The target is COX assembly mitochondrial protein from Saccharomycetaceae.

Target sequence: MSEGVERSTDASKHRTRLPLWALSPREEQKARSNLKDYTYEQCHDYVEAMANCAREHGIKVFPACDVQRQKMKDCLLFYQLDDKYLDHQRDLIILQKIEKLESQLNKKKEGSL

Starting minibinder sequence: NRLARLKAALRREAERLSEEERNEVIAAIKIAESLALELGASEEKIERFFESILSRLKSGRPVTFEEAIRFPL

The predicted pose of the binder on its target:
Amino acid sequence: MSEGVERSTDASKHRTRLPLWALSPREEQKARSNLKDYTYEQCHDYVEAMANCAREHGIKVFPACDVQRQKMKDCLLFYQLDDKYLDHQRDLIILQKIEKLESQLNKKKEGSL
Amino acid sequence: NRLARLKAALRREAERLSEEERNEVIAAIKIAESLALELGASEEKIERFFESILSRLKSGRPVTFEEAIRFPL
């Protein structure tokens, strides 16, 4: 029937631990959100130029702002499509998890004194 | 076709804006949809984006260009 949930008669207590570097779905969402923020920061000048052009031309933004649109698009896609930037954001979250665990262990050591 | 209905609703709500505000909102929506398609966004994701913009317009909160194009990322 169910397995791994109700077996505690022997030494199986440590079999269900997840790896420290495994990200939950919430943490994966956070990494993607952080990449979004990073991308926007890196491409800010292109985005601002496109926005100014769009305000000036309104519904005629195509084709009047096609140069600005292409430059903005190229910058945004560069950061969003290259996996190393998303992987970097994942790594930062993993480092935060490690720092939290180290902080908890230090508190236990200090409380023992 | 849900996407077509959402676009029609967006245009109707945008008619309540000044011509300049309406033009900016429409331009931002066109650009954001183009970016989302380039990034491989699903039709469902684009529909959720349009629903979000529509909700903003109905509540009287204007959407800036920068806010609209952040969605596809």

All structures and binding outcomes described here are computational predictions, and none has been measured.

## Step 1: R70Y

R70Y replaces an arginine in binder helix 4 that forms a salt bridge with target D37, a backbone hydrogen bond with K36 and a packing contact with Y40. The variant ranks better and becomes the incumbent, the design on which further edits are made. Y70 lies against K36 and hydrogen-bonds to D37, while binder K30 gains contact with target F62. Tyrosine may suit this site because it combines a broad packing surface with a polar tip.

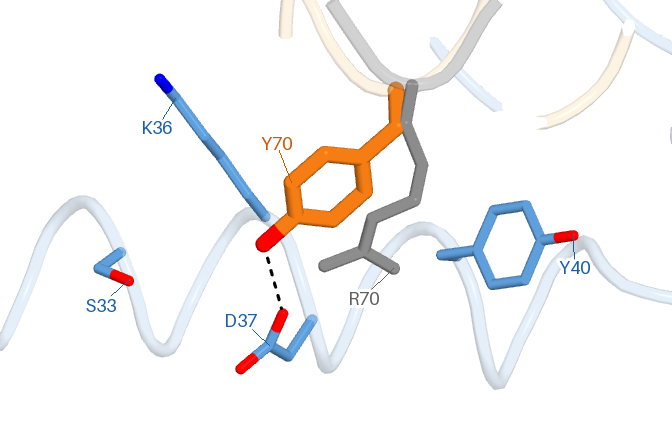
R70Y beside target K36, D37 and Y40, with the old side chain gray, the new one orange and target residues blue. Dashes in these pictures mark polar contacts in a single prediction; some don't hold up in repeat predictions, and the text doesn't count them.

## Step 2: L73R

The binder's terminal loop residue, L73, rests against target K36, L76 and Q80. Changing it to arginine brings a predicted loss. The variant cannot be placed reliably, but a charged group is plausibly a poor substitute for leucine's nonpolar packing.

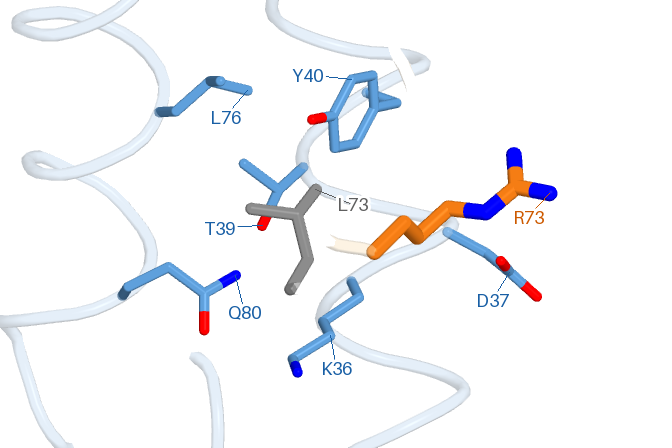
L73R with target K36, L76 and Q80.

## Step 3: I69Y

I69Y alters a helix 4 isoleucine that touches target M72. The design ranks far worse, and its binding geometry is uncertain. The space beside M72 may not accommodate a long aromatic side chain ending in a hydroxyl.

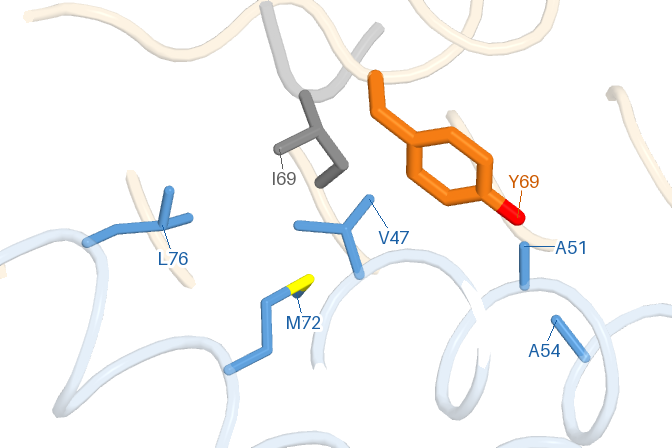
I69Y among target V47, A51 and M72.

## Step 4: L73D

L73D puts aspartate in place of the leucine that contacts target K36, L76 and Q80. The predicted loss is large, and no dependable pose emerges. Since both charges fare poorly here, the likely cost is the removal of hydrophobic surface.

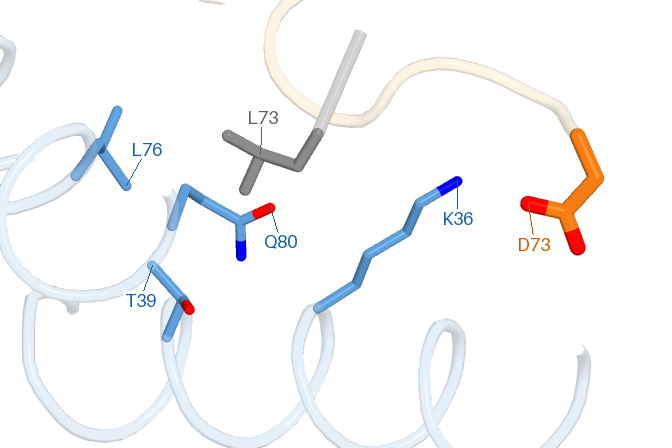
L73D overlaid on the earlier design's pose, near target K36, L76 and Q80.

## Step 5: K30M and L35M

Two helix 2 residues become methionine together: K30, which touches target F62, and L35, which touches target L77. The pair ranks worse than the incumbent. The new contacts are unresolved, and the loss cannot be assigned to either edit alone.

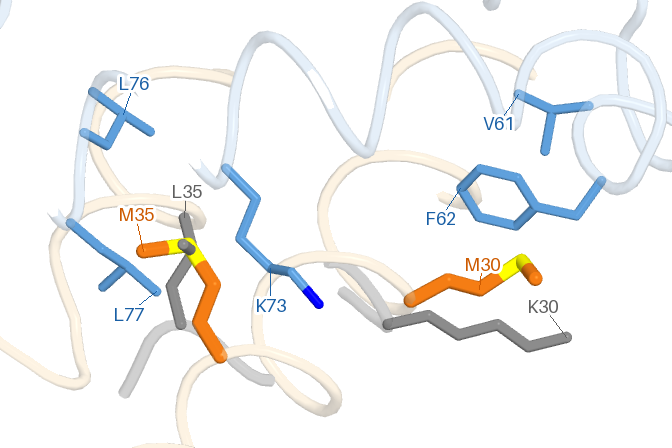
K30M and L35M with target F62, L76 and L77.

## Step 6: L35F

L35F changes only the leucine lying against target L77. A predicted loss follows, with no reliable model of the complex. Phenylalanine is also hydrophobic, so its bulk or flat shape is the more probable difficulty.

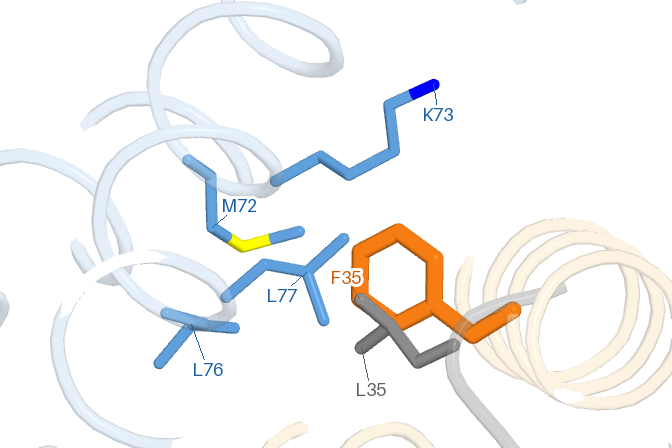
L35F near target K73, L76 and L77.

## Step 7: E38I

In helix 2, E38 lies along target K73 and L77 and forms a salt bridge with K73. With isoleucine in its place, the design ranks worse. I38 touches K73, L76 and L77, but the salt bridge is gone, and binder L39, I69 and L73 lose contact with target L77, M72 and K36, respectively. Local nonpolar packing apparently does not make up for the charge pair.

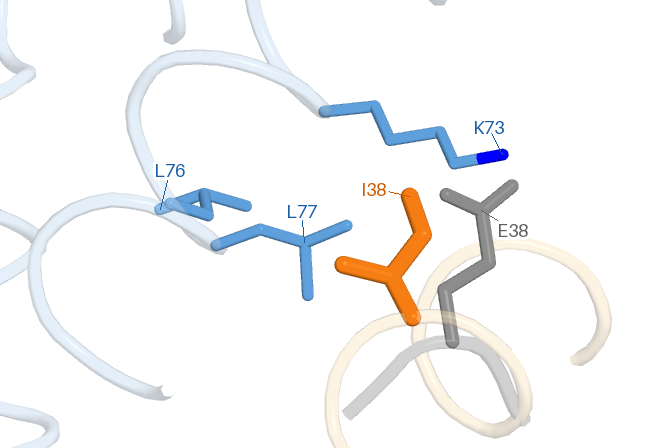
E38I beside target K73, L76 and L77, with the old binder overlaid on the new pose.

## Step 8: E38K

E38K reverses the charge of the glutamate that pairs with target K73 and touches L77. This produces a large predicted loss. The variant has no trustworthy placement, although repulsion between the new lysine and K73 is a reasonable explanation.

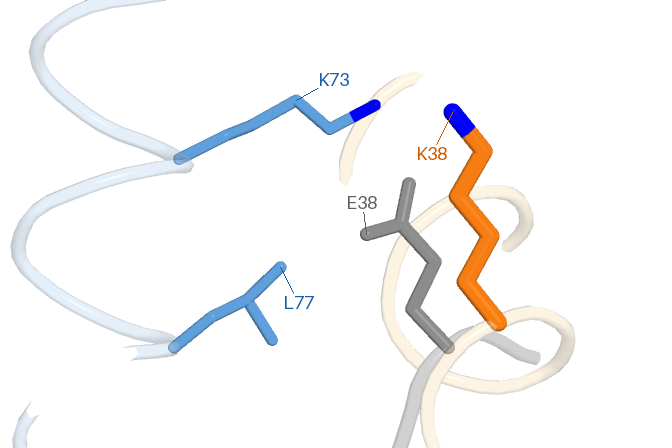
E38K superimposed on the earlier design's pose, with target K73 and L77.

## Step 9: I31T

I31T shortens a helix 2 residue nestled among target M50, F62, R69 and M72. The result ranks worse. T31 only grazes M50, F62 and M72, although binder I69 gains contact with target V47 and Y70 a backbone hydrogen bond to target K36. The smaller, more polar threonine probably underfills this largely hydrophobic patch.

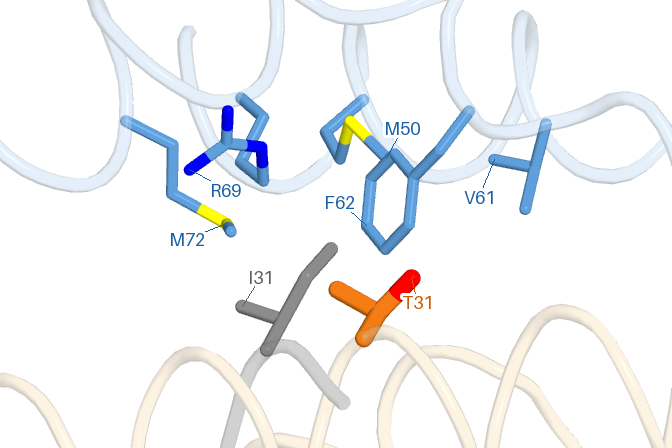
I31T among target M50, F62, R69 and M72.

## Step 10: F71M and P72A

F71M and P72A change neighbours in helix 4, where F71 only brushes target K36 and P72 has no persistent target contact. Together they give a large predicted gain, and both pass into the new incumbent.

M71 and A72 engage the target no more than their predecessors do. Elsewhere, binder I69 gains target V47, while K30 loses target F62 and I31 loses target M50. These shifts do not explain the gain. Replacing proline may steady the helix, but neither edit is tested alone.

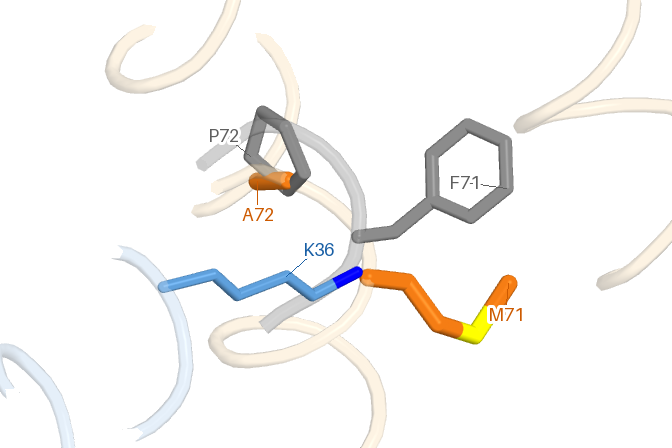
F71M and P72A near target K36.

## Step 11: Y70N

Binder Y70 now lies against target K36 and Y40, with a backbone hydrogen bond to K36 and a hydrogen bond to D37. Exchanging it for asparagine makes the design rank far worse. N70 scarcely reaches K36 and D37, and binder L73 loses target Y40 amid other contact shifts. A short polar side chain seems unable to cover the surface that the ring spans.

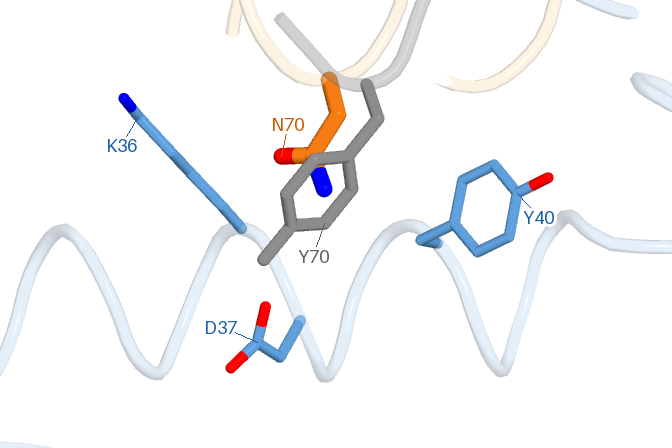
Y70N with target K36, D37 and Y40.

## Step 12: Y70R

Y70R restores the starting arginine in place of the tyrosine that contacts target K36, D37 and Y40. The outcome is a predicted loss. R70 forms a salt bridge with D37 but lacks the packing against K36 and Y40. As in step 1, the ring appears to be worth more than the charge.

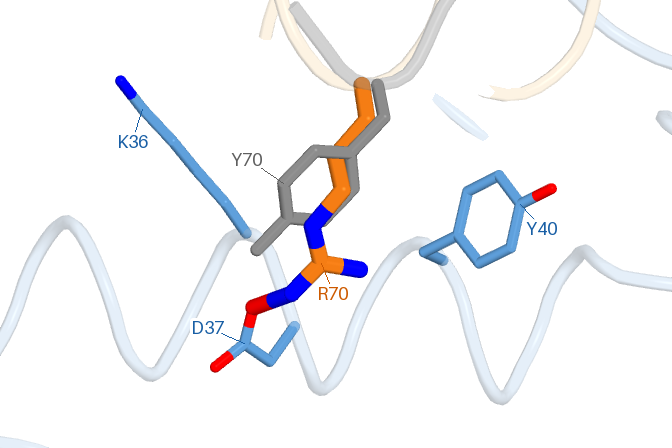
Y70R beside target K36, D37 and Y40.

## Step 13: L39F

L39F enlarges a helix 2 leucine that meets target L77, Q80 and L81. It ranks worse than the incumbent. F39 keeps L77 and Q80 but loses L81, and contacts gained elsewhere along helix 2 do not compensate. A rigid ring may follow this surface less closely than leucine does.

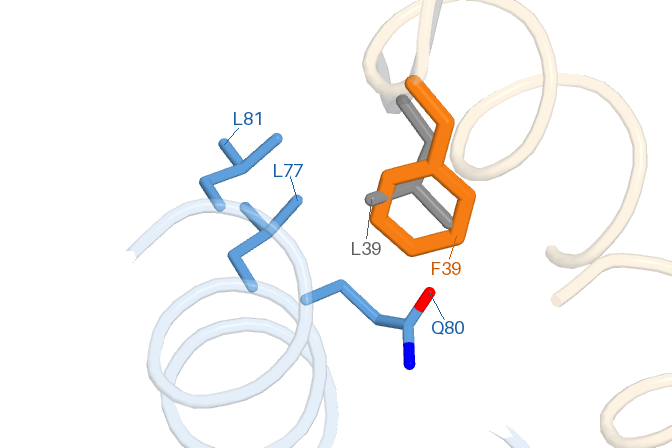
L39F against target L77, Q80 and L81.

## Step 14: L39H

L39H substitutes histidine for the same leucine, which sits against target L77, Q80 and L81. Here the predicted loss is large. H39 touches and hydrogen-bonds to Q80 but leaves both target leucines, suggesting that hydrophobic contact matters more at this position than an added polar bond.

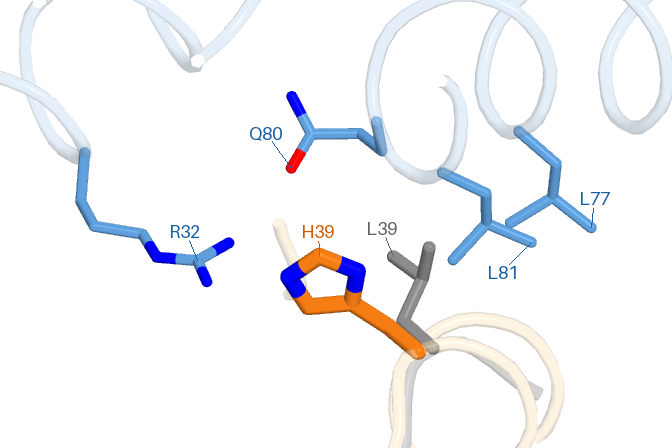
L39H with target L77, Q80 and L81.

## Step 15: L35P

Binder L35, now in contact with target L76 and L77, becomes proline. The variant ranks far worse. P35 makes no lasting contact with the target, and binder E38 loses both its salt bridge to K73 and its packing against L77. Proline lacks a backbone hydrogen-bond donor, so it probably distorts helix 2 as well as removing the leucine's packing.

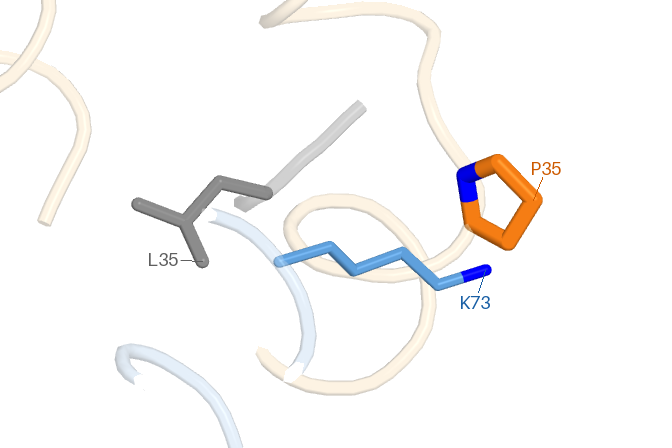
L35P near target K73, with the old binder overlaid on the new pose.

## Step 16: A36M

A36M lengthens a helix 2 residue that has no sustained contact with the target. The edit yields a predicted gain and joins the incumbent. M36 also stays off the target, while binder N23 gains packing against target G58 and E24 against target R55. Any benefit is presumably indirect, perhaps through packing within the binder.

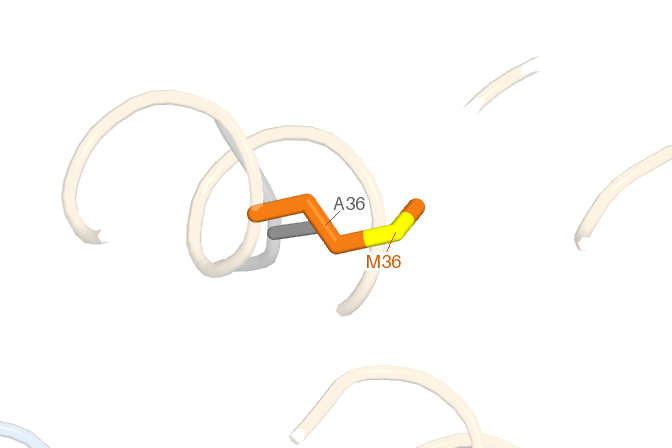
A36M, with no target residue close enough to be drawn.

## Step 17: L73Q

In this incumbent, L73 touches target K36, T39, Y40, L76 and Q80. Replacing it with glutamine causes a large predicted loss. Q73 retains K36 and hydrogen-bonds to Q80 but gives up the remaining packing. Taken with arginine and aspartate, this suggests that the site disfavours polar side chains even when they are uncharged.

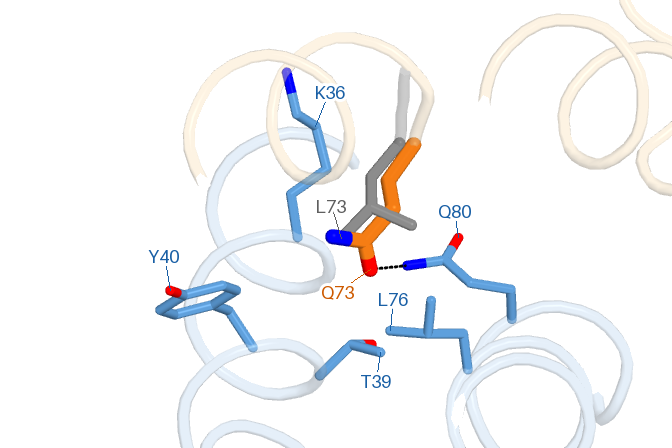
L73Q among target K36, T39, Y40, L76 and Q80.

## Step 18: E38D

E38D shortens the acidic residue that pairs with target K73 and rests on L77. The ranking is essentially unchanged, and the incumbent keeps glutamate. D38 preserves the packing and the salt bridge, so negative charge seems to matter more than length.

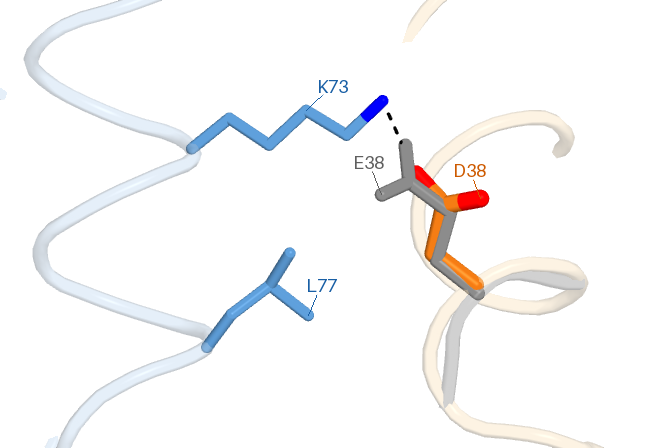
E38D beside target K73 and L77.

## Step 19: L35Y

L35Y introduces tyrosine where leucine meets target L76 and L77. The design ranks worse. Y35 touches the same residues, so the contacts alone do not explain the loss. As with phenylalanine, an aromatic ring may simply fit less well.

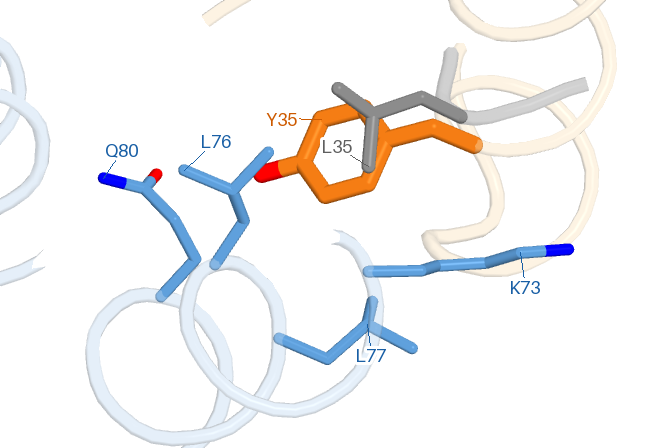
L35Y with target K73, L76, L77 and Q80.

## The resulting design

The best design of the series carries A36M, R70Y, F71M and P72A. It ranks far better than the start, and its interface is predicted with confidence.

Final sequence: NRLARLKAALRREAERLSEEERNEVIAAIKIAESLMLELGASEEKIERFFESILSRLKSGRPVTFEEAIYMAL

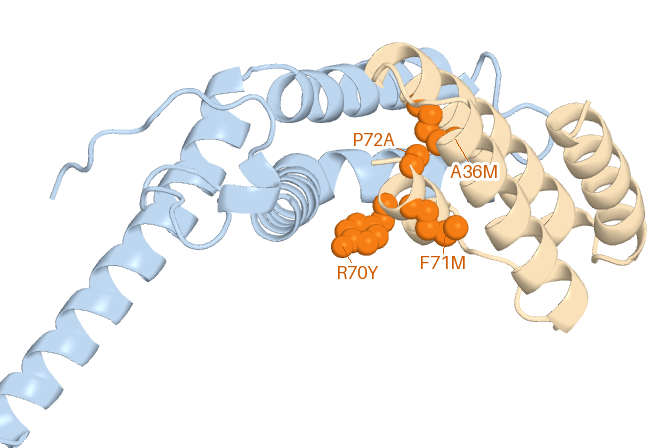
The final complex, with the target pale blue, the binder pale orange and side chains that differ from the start as orange spheres.

## What the target wants from a binder

The predictions favour branched aliphatic side chains at the main packing positions. On binder helix 2, I31 meets target F62 and R69, L35 meets L76 and L77, and L39 meets L77, Q80 and L81. On helix 4, I69 covers target V47 and M72, and the terminal L73 lies among target K36, T39, Y40, L76 and Q80.

Around these, the preferred residues are an acid at binder position 38, facing target K73, and tyrosine at 70, which packs against target K36 and Y40 while hydrogen-bonding to D37. Binder M36 and the M71–A72 pair are favoured despite little direct contact. Binder N23, S34 and F65 also meet the target, and E24 and E66 form salt bridges with target R55, but no edit tests their importance.

The predictions argue against polar or charged replacements at binder positions 31, 39 and 73, aromatic rings at 35, 39 and 69, proline at 35, a short polar residue at 70, and removing or reversing the negative charge at 38.